# Minibinder mutations against a *Pelagomonas calceolata* trafficking protein particle complex subunit

Target sequence: MATTQPGVPAPPRPPPAPPAPVPPAVPARKPSPRACAALAVIGKKNRPLAFRVYDANSDAYLRNLILCSLDVVDECAQAQENSRDEFLGVATTVDGRKLYASRTATGITLCAVLDAAAGVPEAHVRACLADARKAYAKCLANPFFKLDGGEITSPVFATRVDEAVRLRLESAAVVRAPPSQRPTPPPTPPR

Starting binder: MTEKEKQEIKEELAAYESAYDKRSESIDARPAMSEKQIIKNTRALNRAFDKYVRKVEKVKEKAQ

The two are predicted to dock like this:
Amino acid sequence: MATTQPGVPAPPRPPPAPPAPVPPAVPARKPSPRACAALAVIGKKNRPLAFRVYDANSDAYLRNLILCSLDVVDECAQAQENSRDEFLGVATTVDGRKLYASRTATGITLCAVLDAAAGVPEAHVRACLADARKAYAKCLANPFFKLDGGEITSPVFATRVDEAVRLRLESAAVVRAPPSQRPTPPPTPPR
Amino acid sequence: MTEKEKQEIKEELAAYESAYDKRSESIDARPAMSEKQIIKNTRALNRAFDKYVRKVEKVKEKAQ
């Protein structure tokens, strides 16, 4: 890598290189209380710029699912090149999850991984990816944001993406309206 | 990056944001807005985004 992975506190001495990045199927298949498991912004040459992961128990799996799906997203974009519509719809479905994508002519890809059972209308996913693209566009306006600077670390960007997910996707998950009450944990007397 | 370049980027971002809002309003105005008009607004939004990104790339690559 010519560039370090800026914007993330980089450990100075990584452990030995892991084997090929094939995600294990470790995450449980339990229903998630959220409709959207992850959203990613991918730059030119499929360089990852941002991952927002909302299912913390599946972080590595979701990152790898998205990255392994980019070849399929590339194929969808090529097949749709004449439509001039950035939204590609569902690029692939894996393990009960739909991966939605959009791709711009400037080579920016956005992916959102949704639980297929959540019933989120496709128009809402389109709006969410458009909101996330706008959040990225605002990062570009920052004079200190470098095009080769690696992942986006701006808290404002993260907030904007998270709000788009909440307002566009979680609000539209008709089947997955979570209970408003949390289970009562057993009382644990301190001391 | 010069003050002129900062202003040019700000103007292109504003143009992109205006196109974003117009497309969103046309979708929200359904069914009064025709599918043809929504397609037109989507193409305009994508063109404005691409123009904005290309402007930023030109300015920032020159500075590097």

All structures and binding outcomes here are predicted by computation, and none has been measured.

## Round 1: Tyr52→Phe

Tyr52, on the binder's second helix, lies against target Ala137 and Leu140 and hydrogen-bonds to the backbone of Ala137 and Ala141. Variant Tyr52→Phe shows a predicted gain in affinity and becomes the baseline.

Phe52 gives up the hydrogen bonds and rests on Ala137, Leu140 and Ala141. This nonpolar patch probably suits a plain ring, which has no hydroxyl to strip of water.

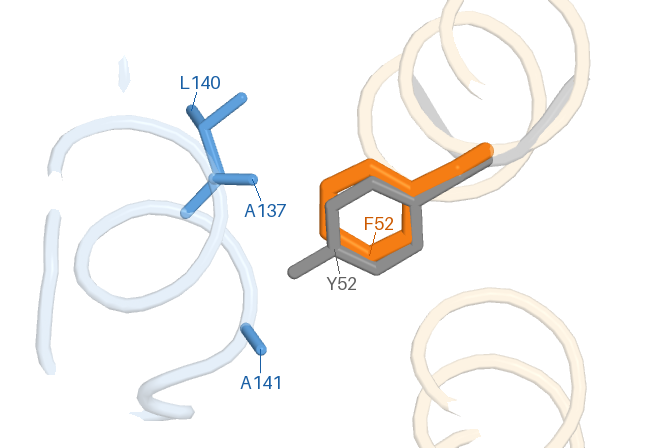
Tyr52→Phe beside target Ala137, Leu140 and Ala141, with the old side chain gray, the new one orange and target residues blue. Each close-up shows one of several predicted models, with close polar atoms joined by dashes; the description keeps to bonds found in a majority of the models.

## Round 2: Asn46→Glu

Binder Asn46, on the second helix, hydrogen-bonds to target Glu86, Arg133 and the backbone of Arg84. In the Asn46→Glu variant, the modelled bond with the target is weaker than in the baseline, which stays.

Glu46 forms a salt bridge with Arg133 but brings negative charge near Glu86. A neutral amide, able to both donate and accept hydrogen bonds, seems better matched to these mixed charges.

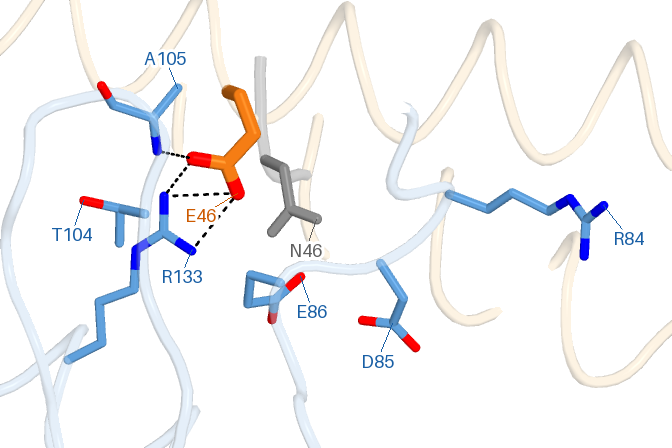
Asn46→Glu near target Arg84, Glu86 and Arg133.

## Round 3: Phe52→Gln

Binder Phe52 covers target Ala137, Leu140 and Ala141. With Phe52→Gln, predicted binding goes down sharply, and Phe52 is retained.

The variant cannot be placed reliably on the target. A flexible, polar side chain presumably covers this patch poorly compared with either aromatic ring.

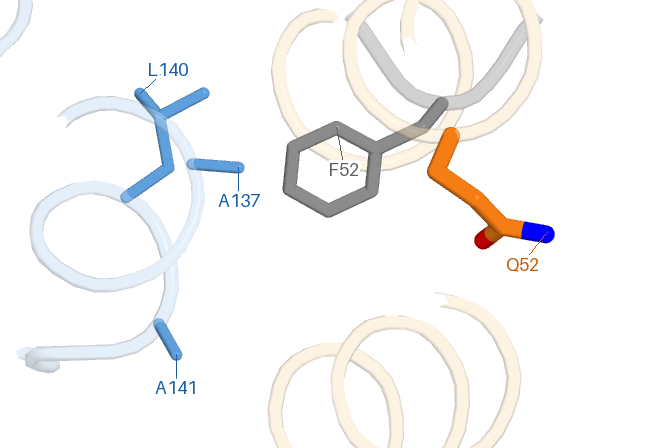
Phe52→Gln with target Ala137, Leu140 and Ala141.

## Round 4: Tyr16→Ile and Tyr20→Trp

On the binder's first helix, Tyr16 contacts target Lys134 and Ala137 and hydrogen-bonds to the Lys134 backbone. Tyr20 lies along Ala130, Asp131 and Lys134, hydrogen-bonding to Asp131. Per the model, the pair probably impairs recognition of the target, so both are dropped.

Ile16 has no lasting contact, while Trp20 keeps the Asp131 bond but leaves Ala130. The binder shifts, and its Asn46 loses the bond to the Arg84 backbone. Shorter reach at 16 or extra bulk at 20 could be responsible.

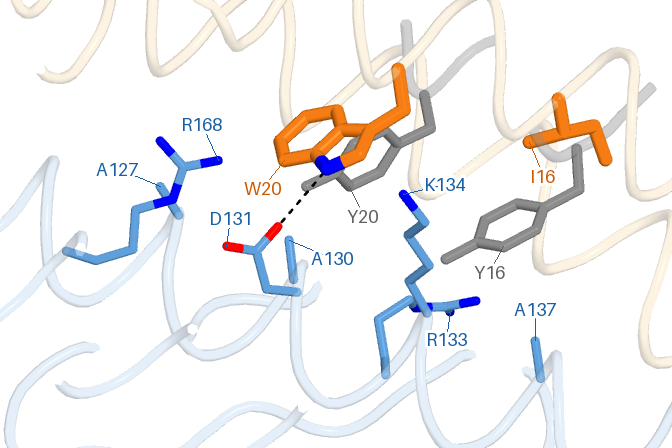
Tyr16→Ile and Tyr20→Trp near target Ala130, Asp131, Lys134 and Ala137.

## Round 5: Phe49→Tyr and Glu61→Phe

On the binder's second helix, Phe49 sits against target Thr104 and Arg133, and Glu61 grazes Leu147. Due to these mutations, the predicted interaction is badly undermined. Neither is kept.

Tyr49 adds contact with Ala137 and Phe61 settles against Leu147, but binder Arg43 leaves Arg84 and Asn46 loses its hydrogen bond to Glu86. These losses may matter, although the contacts do not readily explain so large a drop or single out either mutation.

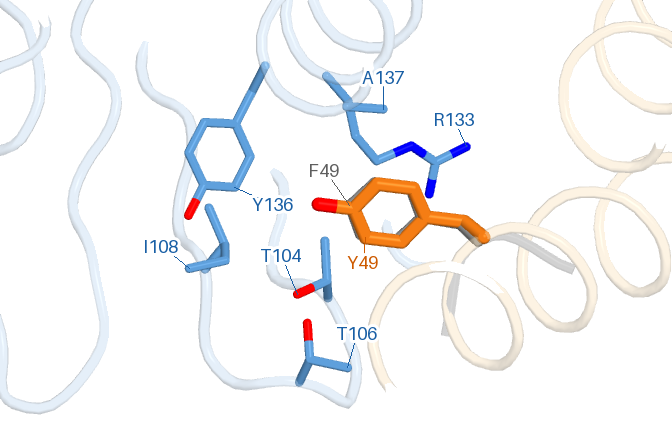
Phe49→Tyr near target Thr104, Arg133 and Ala137.

## Round 6: Glu17→Asp

Binder Glu17, on the first helix, touches target Lys134 and forms a salt bridge with Lys138. Carrying Glu17→Asp, the binder is predicted to be weaker than the baseline, so Glu17 stays.

Asp17 pairs with Lys134 instead. The charge is unchanged, which suggests that glutamate's longer reach to Lys138 matters.

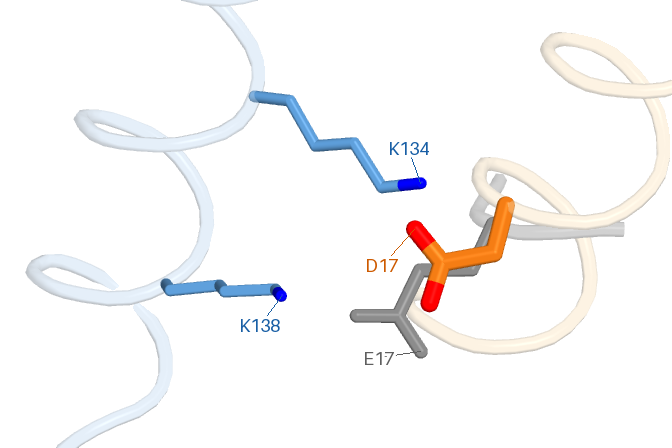
Glu17→Asp with target Lys134 and Lys138.

## Round 7: Phe49→Glu

The ring of binder Phe49 meets target Thr104 and Arg133. Variant Phe49→Glu shows essentially no change in computed affinity, and the baseline keeps Phe49.

Glu49 forms a salt bridge with Arg133 and hydrogen-bonds to Thr104, Thr106 and the Ala105 backbone. First-helix contacts also rearrange, with binder Tyr20 losing its Asp131 bond. Polar bonding apparently makes up for the missing ring.

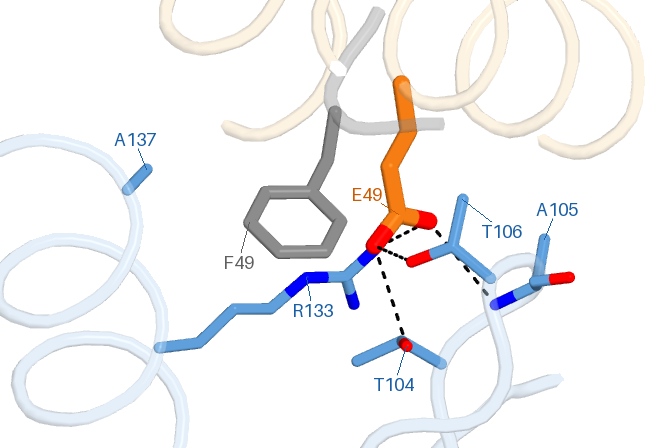
Phe49→Glu among target Thr104, Ala105, Thr106 and Arg133.

## Round 8: Phe49→Val

Binder Phe49 again starts between target Thr104 and Arg133. In the Phe49→Val variant, the predicted bond with the target is far weaker than in the baseline, and the mutation is discarded.

No dependable binding arrangement emerges. Valine probably offers neither phenylalanine's broad surface nor glutamate's polar bonds, and its branching is unfavorable in a helix.

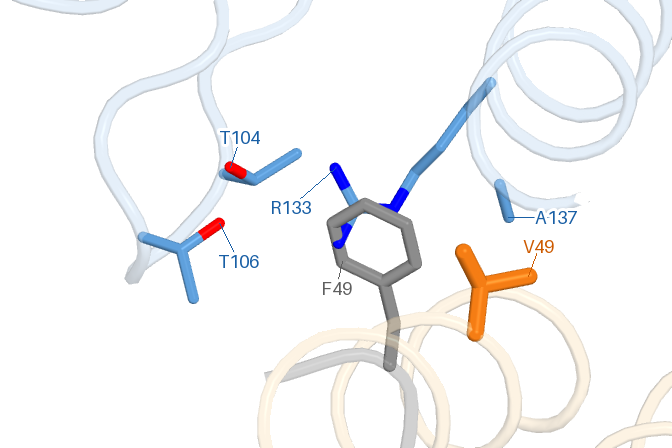
Phe49→Val near target Thr104, Thr106 and Arg133.

## Round 9: Glu17→Arg and Phe52→Tyr

Binder Glu17 pairs with target Lys138 beside Lys134, while Phe52 covers Ala137, Leu140 and Ala141. With both mutations, expected binding falls steeply, and the baseline stands.

The model finds no convincing placement for this variant. Tyr52 restores the starting residue, which did allow a bound arrangement, so the likelier cause is Arg17 facing the target's positively charged lysines.

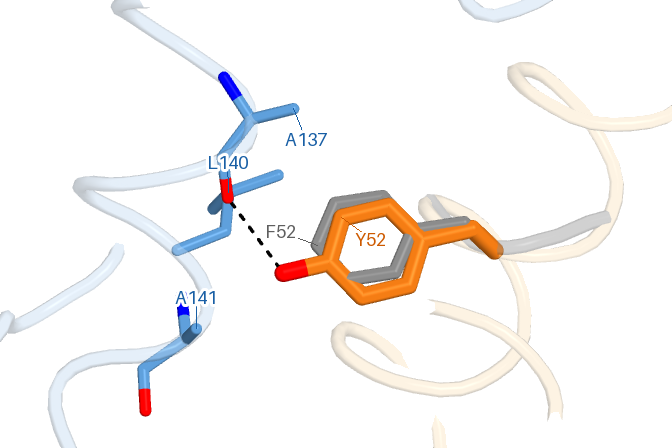
Phe52→Tyr with target Ala137, Leu140 and Ala141.

## Round 10: Lys6→Asp

Binder Lys6, early in the first helix, leans on target Pro143. Per the model, Lys6→Asp probably leaves recognition of the target intact. The baseline is unchanged.

Asp6 only brushes Ala141 and Pro143. Tolerance of a charge reversal suggests that this edge contact contributes little.

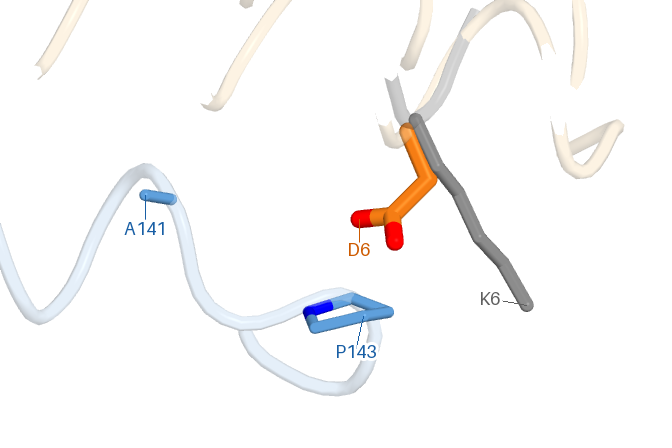
Lys6→Asp near target Ala141 and Pro143.

## Round 11: Met1→Gln and Asp50→Leu

Met1, at the binder's N-terminus, touches target Pro143, and Asp50, on the second helix, rests against Thr106. Due to this pair, the modelled interaction is severely undermined, and neither mutation goes forward.

Gln1 makes no consistent contact, Leu50 hardly reaches Thr106, and binder Asn46 loses Glu86. Leucine may suit this polar loop poorly, but its effect cannot be separated from the loss of Met1.

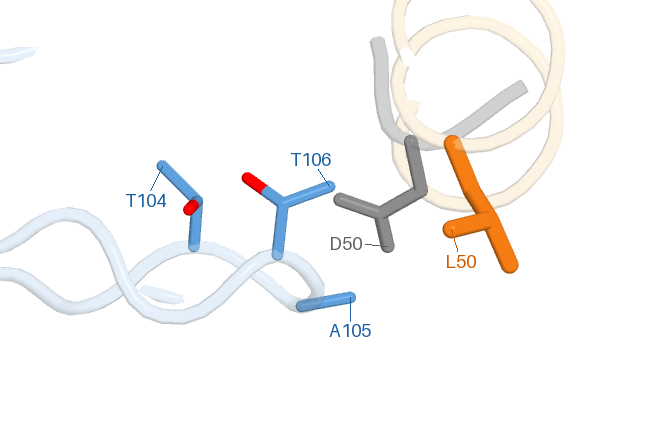
Asp50→Leu near target Thr104, Ala105 and Thr106.

## Round 12: Tyr20→Phe

Binder Tyr20 lies along target Ala130, Asp131 and Lys134, hydrogen-bonding to Asp131. Carrying Tyr20→Phe, the design is probably a stronger binder in the model, and it becomes the baseline.

Phe20 stays against Ala130 and Lys134 without the hydrogen bond. As at position 52, the ring seems to be what counts, and the hydroxyl's bond may not repay the cost of shedding water.

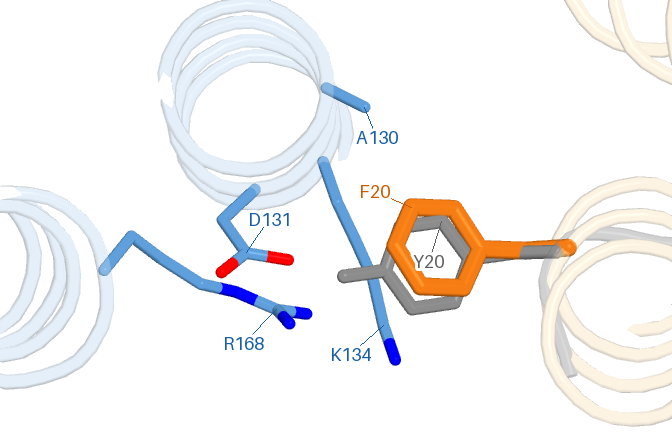
Tyr20→Phe beside target Ala130, Asp131 and Lys134.

## Round 13: Lys60→Leu

Binder Lys60, late in the second helix, touches target Leu147 and hydrogen-bonds to the backbone of Leu140, Asn142 and Phe145. Variant Lys60→Leu shows a predicted loss in affinity, so Lys60 remains.

Leu60 keeps only the Leu147 contact, and binder Glu57 loses its own contact with that residue. Lysine's amine probably caps the backbone carbonyls where the target helix ends, which leucine cannot do.

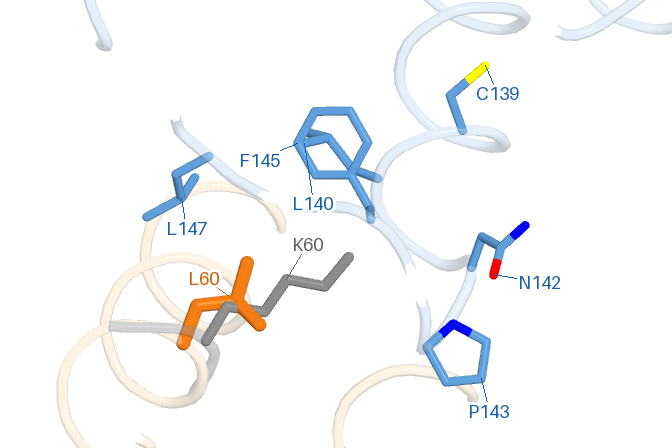
Lys60→Leu near target Leu140, Asn142, Phe145 and Leu147.

## Round 14: Met33→Pro and Val56→Ala

Met33, in the loop between the binder's helices, has no regular target contact, while Val56, on the second helix, touches target Leu140. In this variant, the computed bond with the target is stronger than in the baseline, and both mutations are carried forward.

Pro33 also stays clear of the target. Ala56 still meets Leu140, now joined by binder Val53 and Lys60, and Phe49 reaches Ile108. The smaller alanine may let the helix sit closer, and proline may stiffen the loop, but neither is tested alone.

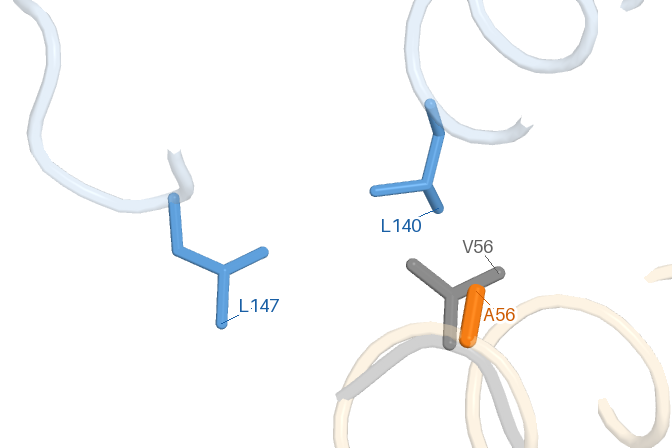
Val56→Ala near target Leu140 and Leu147.

## Round 15: Lys6→Asn

Binder Lys6 still rests against target Pro143. With Lys6→Asn, predicted binding stays about where it is, and the baseline keeps Lys6.

Asn6 makes only glancing contact with Pro143. Like aspartate earlier, it points to a permissive position.

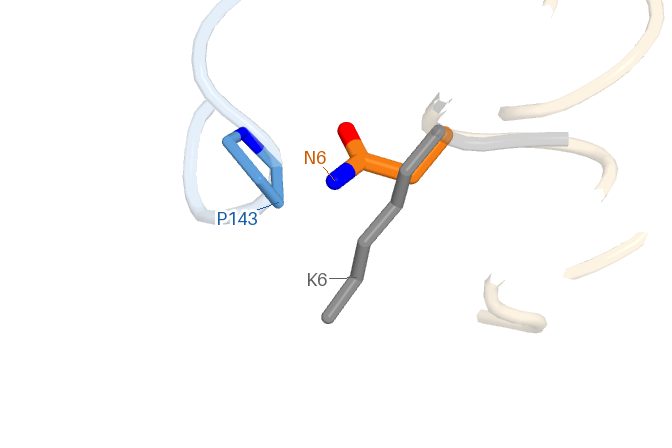
Lys6→Asn beside target Pro143.

## The resulting design

The best design comes from round 14 and carries Tyr20→Phe, Met33→Pro, Tyr52→Phe and Val56→Ala. It is predicted to bind far better than the start, with a confidently modelled interface.

Final binder: MTEKEKQEIKEELAAYESAFDKRSESIDARPAPSEKQIIKNTRALNRAFDKFVRKAEKVKEKAQ

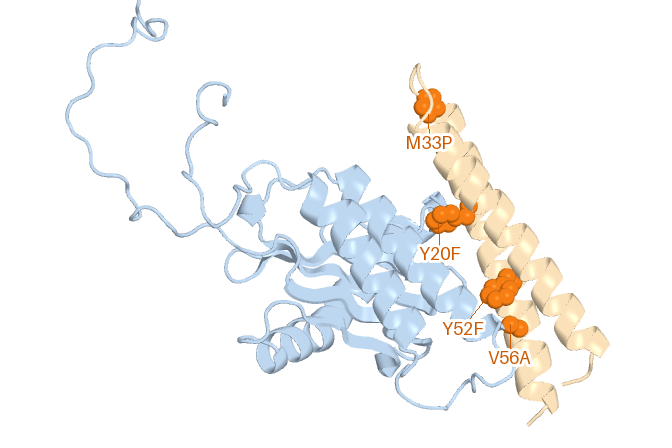
The final complex, with the target pale blue, the binder pale orange and side chains that differ from the start as orange spheres.

## What this target wants

The predictions favor plain aromatic rings along the target helix from Ala130 to Ala141: binder Phe20 against Ala130 and Lys134, and Phe52 over Ala137, Leu140 and Ala141. Tyrosine does less well at both, and glutamine at 52 does far worse. Position 49, beside target Thr104 and Arg133, accepts phenylalanine or glutamate, but not valine.

The favored polar residues are specific: binder Glu17 reaching target Lys138, neutral Asn46 between Glu86 and Arg133, and Lys60 bonding to the backbone around Asn142. The predictions argue against a shorter or positive side chain at 17, an acid at 46 and leucine at 60.

Ala56 and Pro33 are favored as a pair. Binder Met1, Tyr16, Asp50 and Glu61 are safest kept, though each is changed only alongside another mutation. Position 6 appears to leave room for variation.